The target is a winged helix-turn-helix domain from an ArnR1-like protein of Peptococcaceae bacterium BRH_c8a, and the sequence shown may be one domain of a longer chain. Domains of this fold are commonly found in DNA-binding proteins.

Target sequence: MACINPDGTLTRPGRSILEAMRQPAPLNQVSTGSGVPLYRVRSVIRELLVAELAYADGELYQVTEKGIEKLDS

The site centres on a helical stretch of the target that carries Arg46, Glu47, Leu49 and Val50, followed by Glu52 in a loop. It therefore offers a positive charge, negative charges and a greasy patch close together. The chain's N-terminal residues, among them Ala2 and Ile4, lie at its edge.

The binder is a nanobody, a single antibody domain that reaches its target mainly through three loops, CDR1, CDR2 and CDR3. Residues are numbered sequentially along each chain as shown, not by an antibody scheme.

Starting design: QVQLQESGGGLVQPGGSLRLSCAASGSTSSIFAMGWYRQVPGKERELVATILDTGRTLFADSARGRFTISRGNAKNTVYLQMNNLKPEDTAVYYCWSYYDAGGVRRTWGQGTQVTVSS

Modelled complex:
Amino acid sequence: MACINPDGTLTRPGRSILEAMRQPAPLNQVSTGSGVPLYRVRSVIRELLVAELAYADGELYQVTEKGIEKLDS
Amino acid sequence: QVQLQESGGGLVQPGGSLRLSCAASGSTSSIFAMGWYRQVPGKERELVATILDTGRTLFADSARGRFTISRGNAKNTVYLQMNNLKPEDTAVYYCWSYYDAGGVRRTWGQGTQVTVSS
């Protein structure tokens, strides 16, 4: 499940998930807030972490500054 | 826990090629991504390339088209093939991994020096 299109823009699931974690949130709240089922959130968030668009702090996830730049573009 | 060991760095002329290797040990079945950062002393590290357990790859713009990333047959080793090397590719290259051990964790190796110079 891709979170970034080949042209560097966010996919719809990637965007929805990043929007849901502008503030620190656990994965279940990211799922609820994004409207994306939890199993897809778990898959997409791994891509966001490796792309440095999100980071994890314990059980909480949050968009990075780079991720905010992607959201605003 | 996951431990990483890089190898393959060295001195190469501009236009040359190098292949970096990263061997993972420990709880390797929990790894979901491996990749490479590079760092020039005094500067922030730069993401270079990533390969996920799905086989999907991601590249920085500076690496796209010149570098490829792959996994070995046992999937405990990742390779970074660097072609058409330029002086600006000179850096310490660090292998890193993300793995799940009761939560997402990240680790990286000790680094291997790549120097591109005439």

In the starting model, Phe32 of CDR1 packs against the target's Arg46. In CDR2, Thr50, Leu52 and Leu58 meet Val50, Leu52 also touches Glu47, and Arg56 forms a salt bridge with Glu47 while reaching Ala2 and the backbone of Ile4. In CDR3, Asp100 pairs with Arg46, while Trp96, Tyr98 and Val104 cover Leu49 and Val50. Framework residues Tyr37 and Leu47 contact Glu52.

All structures and rankings here are computed, and no experiment has tested them.

**Trial 1: L52M**The edit replaces Leu52 in CDR2 with methionine, and the variant ranks better than the starting design. Leu52 packs on the target's Glu47 and Val50; Met52 keeps both contacts and adds Arg46. A plausible reason is that methionine's longer, flexible side chain stays hydrophobic while covering more of the helix. L52M is carried forward, and the design that holds it becomes the best design so far.

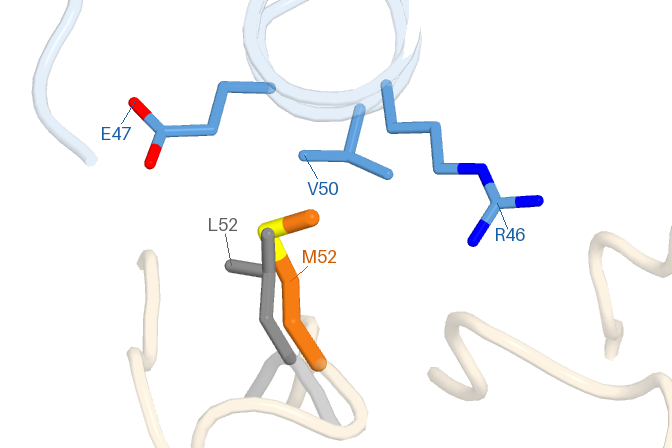
Close-up of L52M, with the old side chain in gray, the new one in orange, and the target's Arg46, Glu47 and Val50 in blue. Here and below, any dashes link polar atoms that lie close in one sampled model; the discussion ignores those that don't recur across predictions.

**Trial 2: D100E**

The edit lengthens an acidic side chain in CDR3, from aspartate to glutamate, and the variant ranks about level with the best design so far. Asp100 forms a salt bridge with the target's Arg46, and Glu100 forms the same one. Elsewhere, the binder's Tyr37 now packs on Glu52 and its Leu58 on Val50, without a visible gain in rank. The likely reason for the tie is that the negative charge facing Arg46 is preserved. The edit is not kept.

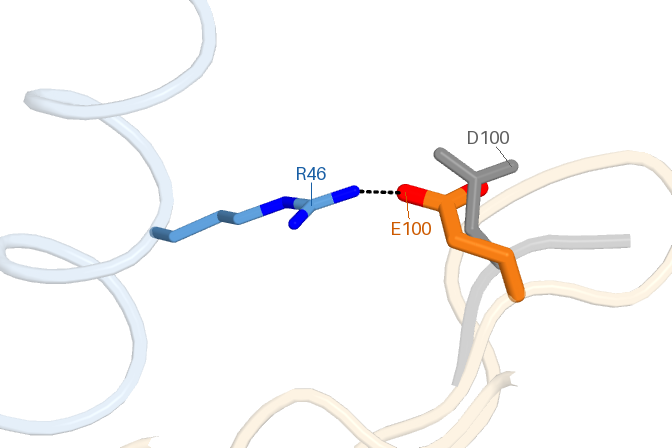
Close-up of D100E with the target's Arg46.

**Trial 3: R56Y**

The edit exchanges a charged CDR2 residue, Arg56, for the aromatic tyrosine, and the ranking hardly moves. Arg56 holds a salt bridge with the target's Glu47. Tyr56 gives that up and packs on Met1 instead, at the target's N-terminus. One reading is that the new nonpolar contact roughly pays for the lost charge pair, which would mean that this position does not depend on a positive charge. Arg56 stays in the best design so far.

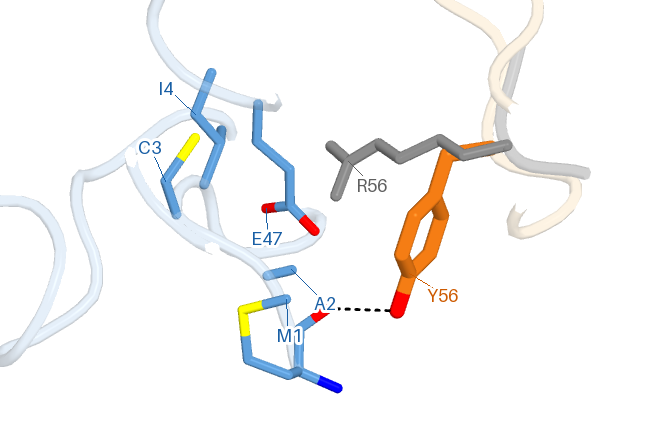
Close-up of R56Y with the target's Met1, Ala2, Cys3, Ile4 and Glu47.

**Trial 4: L58R**

Here a hydrophobic residue at the end of CDR2 becomes a long, positively charged one, and the variant scores about the same as the best design so far. Leu58 packs on the target's Ala51. Arg58 loses that contact and comes only loosely near Cys3, Ile4 and Glu47, while the hydrogen bond from the binder's Tyr37 to Glu52 also disappears. These losses would suggest a penalty, and the contacts do not explain why none appears. The edit is set aside.

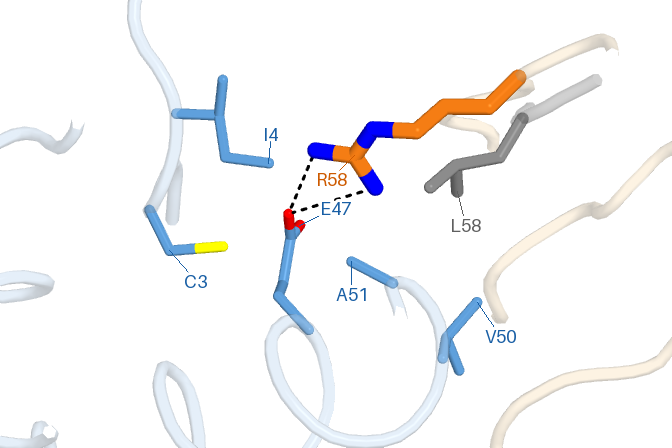
Close-up of L58R with the target's Cys3, Ile4, Glu47, Val50 and Ala51.

**Trial 5: D53Y/D100A**

Two aspartates are replaced together, Asp53 in CDR2 by tyrosine and Asp100 in CDR3 by alanine. The pair ranks worse than the best design so far. Asp53 sits only at the margin of the target's Arg46, and Tyr53 does no better. At position 100 the change is clearer: the salt bridge with Arg46 is gone, and Ala100 makes only slight contact. New packing by Tyr37 on Glu52 and by Leu58 on Val50 does not make up the difference. Removing negative charge near Arg46 probably contributes, but the trial cannot divide the loss between the two edits. Neither is retained.

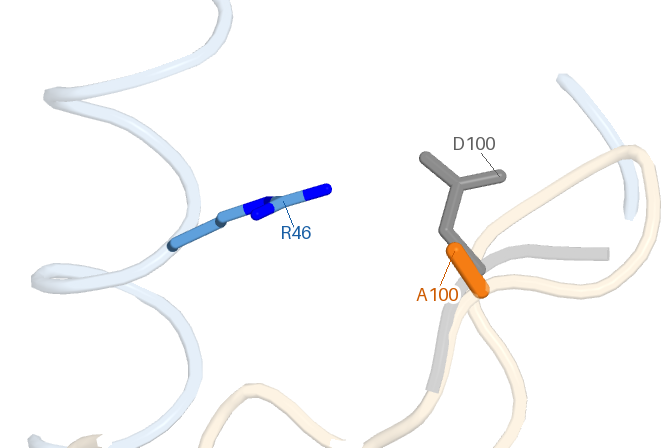
Close-up of D100A, one of the two edits, with the target's Arg46.

**Trial 6: F32V**

The edit trims Phe32 in CDR1 to valine, and the variant ranks far worse. Phe32 packs on the target's Arg46, and Val32 still does, yet the binder as a whole shifts on the target. Leu58 leaves Ala51, Asp100 loses its salt bridge with Arg46, and Val104 no longer packs on Leu49. Some contacts appear in exchange: Ala33 meets Val50, Asp53 pairs with Arg46, and Arg56 bonds to the backbone of Ile4. Valine is smaller and has no aromatic ring, so it may be unable to hold the original placement. Phe32 remains.

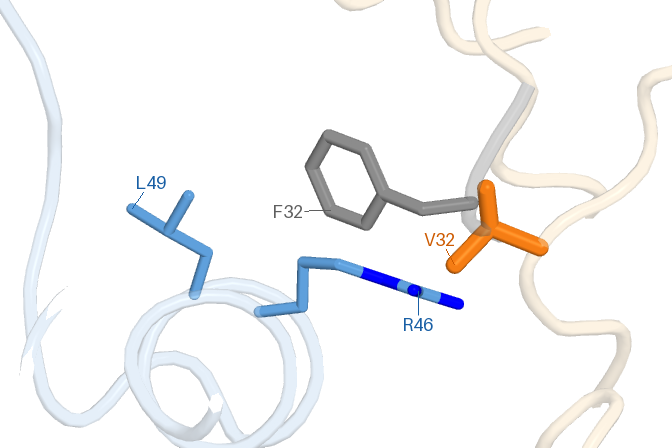
Close-up of F32V with the target's Arg46 and Leu49.

**Trial 7: F32H/R56S**

This trial joins a CDR1 edit, phenylalanine to histidine, with a CDR2 edit, arginine to serine. The double variant falls far below the best design so far. His32 still packs on the target's Arg46 and adds a hydrogen bond to it. Ser56, by contrast, loses the salt bridge with Glu47 and has only a faint contact with Met1. Asp53 gains a salt bridge with Arg46 and Tyr37 packs on Glu52, while Leu47 lets go of Glu52. Histidine's smaller, more polar ring and serine's short side chain could each be at fault, and the pair does not show which matters more. Both edits are dropped.

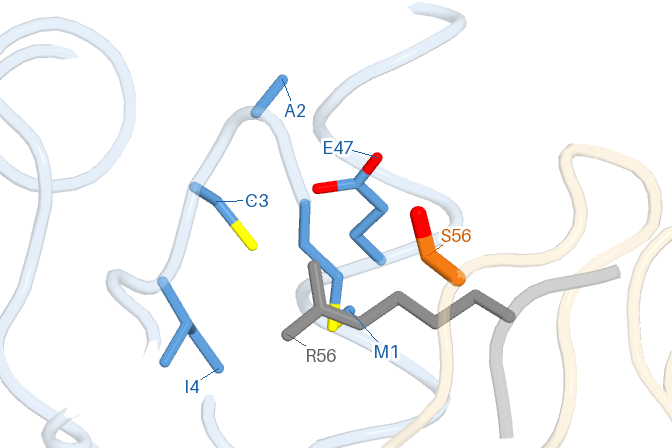
Close-up of R56S, one of the two edits, with the target's Met1, Ala2, Cys3, Ile4 and Glu47.

**Trial 8: D100W/V104I**

Both edits lie in CDR3: Asp100 becomes tryptophan and Val104 becomes isoleucine. Together they rank far worse. Asp100 has its salt bridge with the target's Arg46, whereas Trp100 settles on no lasting contact with the target. Ile104 keeps Val104's packing on Leu49 and Tyr61. Two salt bridges form elsewhere, Arg45 with Glu52 and Asp53 with Arg46, and Tyr37 loses its hydrogen bond to Glu52. The contacts point towards the bulky, uncharged tryptophan as the likelier problem, though V104I is not tested alone. The best design so far is unchanged.

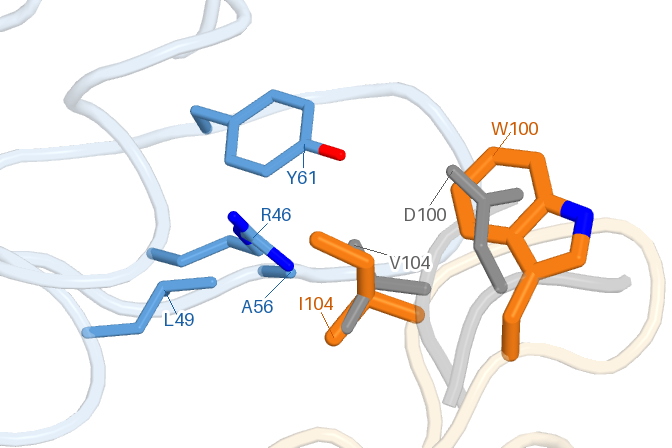
Close-up of V104I and D100W with the target's Arg46, Leu49, Ala56 and Tyr61.

**Trial 9: F32D/A33W**

Two neighbours in CDR1 change at once, Phe32 to aspartate and Ala33 to tryptophan, and the result ranks far worse. Before the edits, Phe32 packs on the target's Arg46 and Ala33 lies just within reach of Val50. Afterwards the model cannot place the binder reliably, so no new contacts can be read. Aspartate carries a charge that could attract Arg46, but it lacks phenylalanine's hydrophobic bulk, and the large tryptophan may disturb the loop as well. The two effects cannot be separated. Neither edit is carried on.

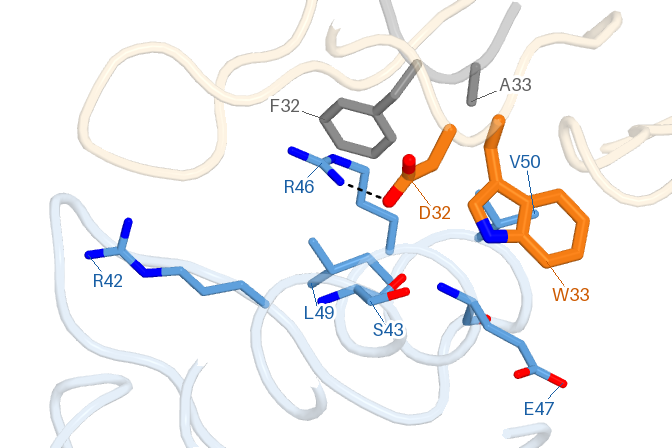
Close-up of A33W and F32D with the target's Arg42, Ser43, Arg46, Glu47, Leu49 and Val50.

**Trial 10: M52Q**

The edit returns to position 52 in CDR2 and puts glutamine where the best design so far has methionine. The variant ranks worse. Met52 packs on the target's Arg46, Glu47 and Val50, and Gln52 retains only Val50. The two side chains are similar in length, so the likely difference is polarity: glutamine's amide is a poorer match for packing than methionine's hydrophobic chain. Met52 stays.

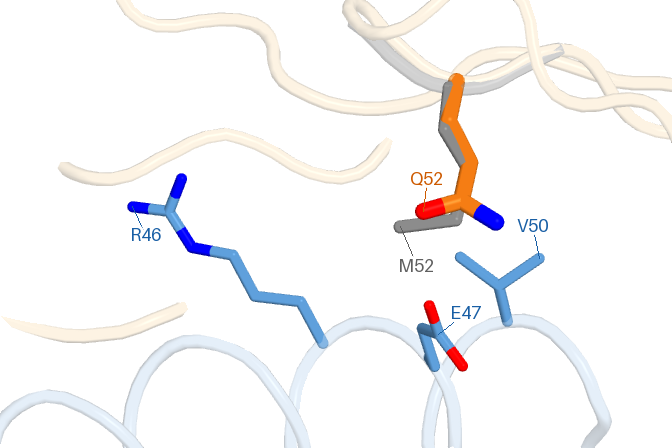
Close-up of M52Q with the target's Arg46, Glu47 and Val50.

**Trial 11: F32L**

Phe32 in CDR1 is replaced by leucine, with nothing else altered, and the variant scores far below the best design so far. Phe32's packing on the target's Arg46 cannot be compared with a new contact, because the prediction gives no dependable placement for the binder. Leucine is hydrophobic and fairly large, so greasiness alone does not seem to be enough here. The aromatic ring is the plainest thing lost. Phe32 is kept.

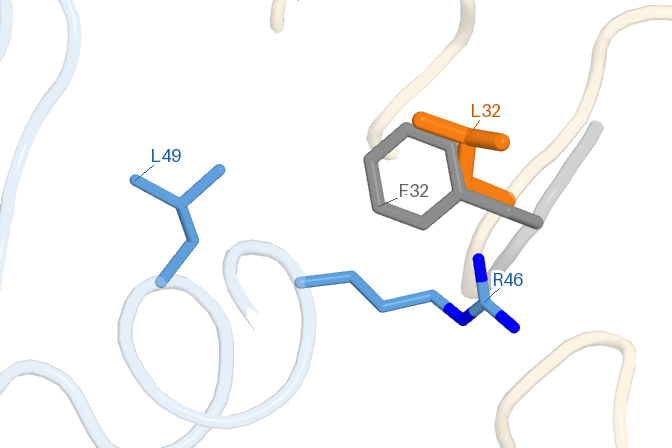
Close-up of F32L with the target's Arg46 and Leu49.

**Trial 12: F32S/D53G**

The edits shorten Phe32 in CDR1 to serine and strip Asp53 in CDR2 back to glycine. The variant ranks far worse, and its position on the target is not predicted with confidence. In the parent, Phe32 packs on the target's Arg46, while Asp53 only skirts the same residue. Serine is small and polar and cannot replace the aromatic packing, which probably accounts for part of the drop. What D53G adds is unknown. Both are discarded.

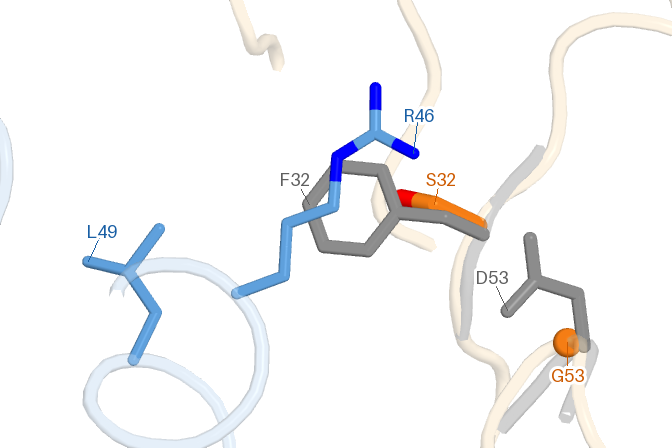
Close-up of F32S and D53G with the target's Arg46 and Leu49, the variant laid onto the earlier design's pose.

**Trial 13: F32L/A33E**

Leucine again takes the place of Phe32 in CDR1, now beside a change of Ala33 to glutamate. This pair also ranks far worse, and again the binder finds no trustworthy position. The starting contacts are Phe32's packing on the target's Arg46 and Ala33's marginal approach to Val50. F32L alone already brings a large drop in trial 11, so it may explain this one too. Any separate effect of the charged Glu33 stays hidden. The best design so far stands.

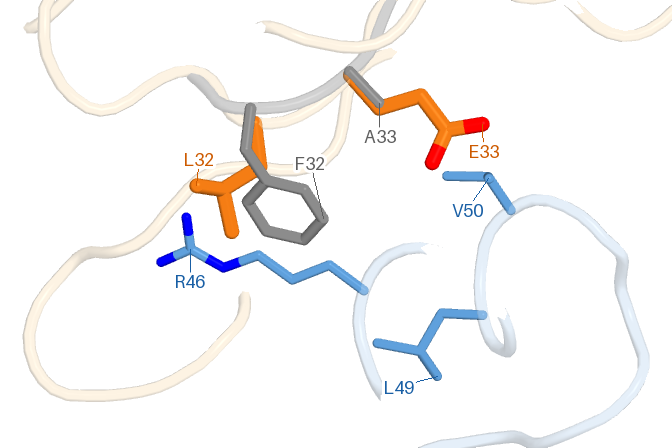
Close-up of A33E and F32L with the target's Arg46, Leu49 and Val50, the variant laid onto the earlier design's pose.

**Trial 14: L58A**

The edit cuts Leu58 in CDR2 down to alanine, and the ranking is essentially unchanged. Leu58 packs on the target's Ala51; the smaller Ala58 has no steady contact with the target. Tyr37 also loses its hydrogen bond to Glu52, while Arg45 in the framework gains a salt bridge with that residue. This exchange at Glu52 may help to balance the account. With L58R also neutral, position 58 appears tolerant in this design. Leu58 is left in place.

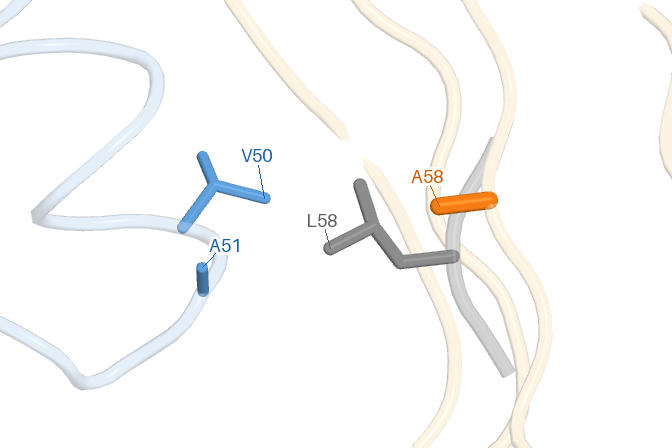
Close-up of L58A with the target's Val50 and Ala51.

**Trial 15: G103I**

The edit gives Gly103 in CDR3 a sizeable hydrophobic side chain, isoleucine, and the variant ranks better. Gly103 has no steady contact with the target. Ile103 packs on Gly58 and Glu59, in a loop of the target, although Leu58 of the binder loses its packing on Ala51. The gain probably comes from nonpolar surface filling a place where glycine offers almost none. G103I joins L52M, and the two together form the best design so far.

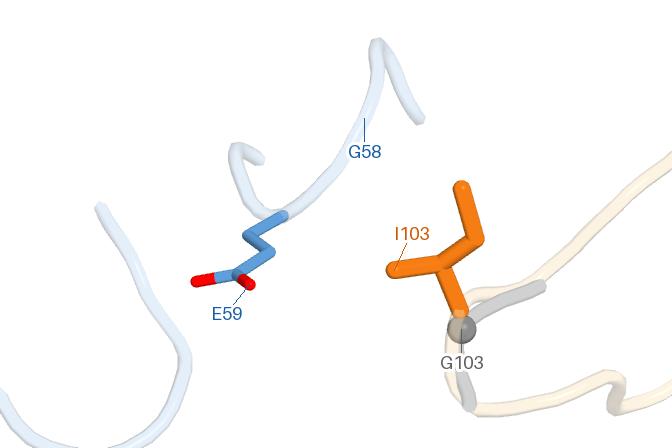
Close-up of G103I with the target's Gly58 and Glu59.

**Trial 16: R56M/D100E**

Arg56 in CDR2 becomes methionine while Asp100 in CDR3 becomes glutamate, and the pair ranks better. Arg56's salt bridge with the target's Glu47 gives way to packing by Met56 on Met1 and Glu47. Glu100 keeps the salt bridge with Arg46. Around them, Asp53 gains a salt bridge with Arg46, and Leu58 packs on Met1 and Ala51. Hydrophobic contact with Met1 may well help. D100E is neutral in trial 2, but that test lacks Ile103, so the credit remains shared. Both edits are carried forward with L52M and G103I.

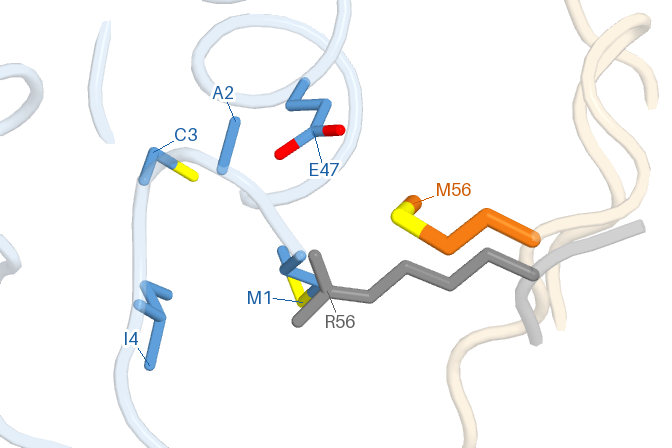
Close-up of R56M, one of the two edits, with the target's Met1, Ala2, Cys3, Ile4 and Glu47.

**Trial 17: Y99S**

The edit swaps Tyr99 in CDR3 for the much smaller serine, and the variant scores about the same as the best design so far. Neither Tyr99 nor Ser99 makes steady contact with the target, which fits the lack of effect. The salt bridge between the binder's Asp53 and the target's Arg46 is lost, with no clear cost in rank. Tyr99 is retained.

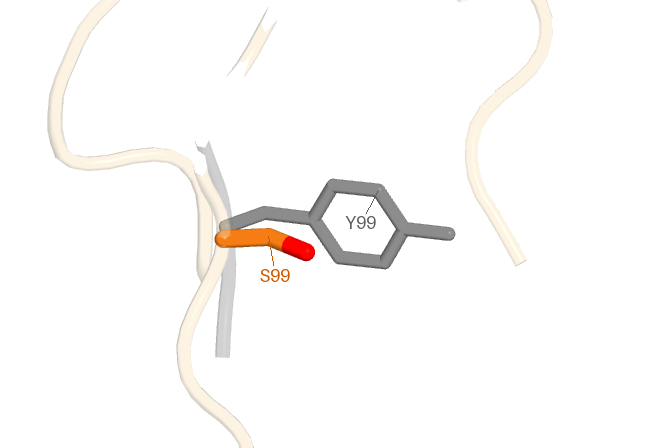
Close-up of Y99S, with no target residue close enough to be drawn.

**The best design**

The best design overall is the one reached in trial 16, which carries L52M, R56M, D100E and G103I. It ranks far better than the starting design, and its interface is predicted with confidence.

Final design: QVQLQESGGGLVQPGGSLRLSCAASGSTSSIFAMGWYRQVPGKERELVATIMDTGMTLFADSARGRFTISRGNAKNTVYLQMNNLKPEDTAVYYCWSYYEAGIVRRTWGQGTQVTVSS

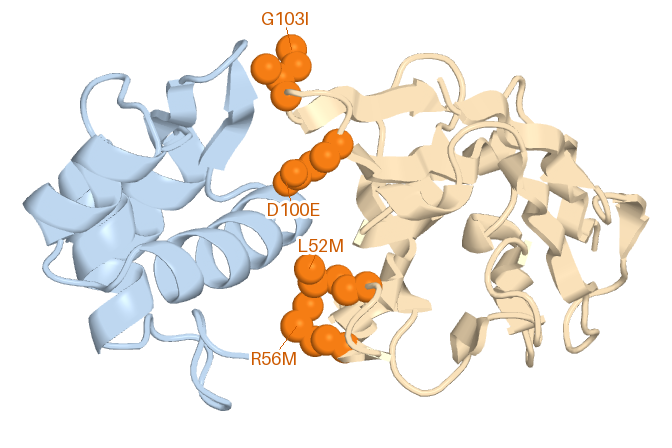
The whole final complex, with the target in pale blue, the binder in pale orange, and the side chains that differ from the start as orange spheres.

**What this target wants from a binder**

The predictions favor a binder that grips the target's Arg46 from several sides and covers the hydrophobic surface around it. Position 32 matters most clearly. Phenylalanine packs on Arg46 there, and every replacement tried ranks far worse; valine and leucine show this on their own, while histidine, aspartate and serine came with second edits. An aromatic, hydrophobic side chain is the safest choice.

Position 52 favors a long, flexible hydrophobic residue: methionine ranks above both leucine and glutamine. Position 100 favors an acid facing Arg46. Aspartate and glutamate perform alike when exchanged alone, and both variants without the acid fall, though each carried another edit.

At position 103, isoleucine reaches Gly58 and Glu59 and outranks glycine, the only comparison made. Position 56 does not need its arginine: tyrosine is neutral, and methionine belongs to a pair that improves the ranking. Contact with Met1 is worth seeking there, but the benefit of methionine alone is unproven.

Other positions ask for less, or have been tested less. Position 58 tolerates arginine and alanine, although leucine packs on Met1, Val50 and Ala51 in the final model. Position 99 accepts serine. Thr50, Tyr98 and Val104 cover the patch formed by Leu49, Val50, Ala56 and Tyr61, and Leu47 packs on Glu52; only Val104 among these was varied, and never alone, so keeping them is caution more than a demonstrated need.

What the predictions advise against is losing the aromatic ring at 32, placing a polar side chain at 52, or removing the negative charge at 100. They also caution against counting contacts as if each had a fixed value, since several salt bridges and hydrogen bonds come and go with no matching change in rank.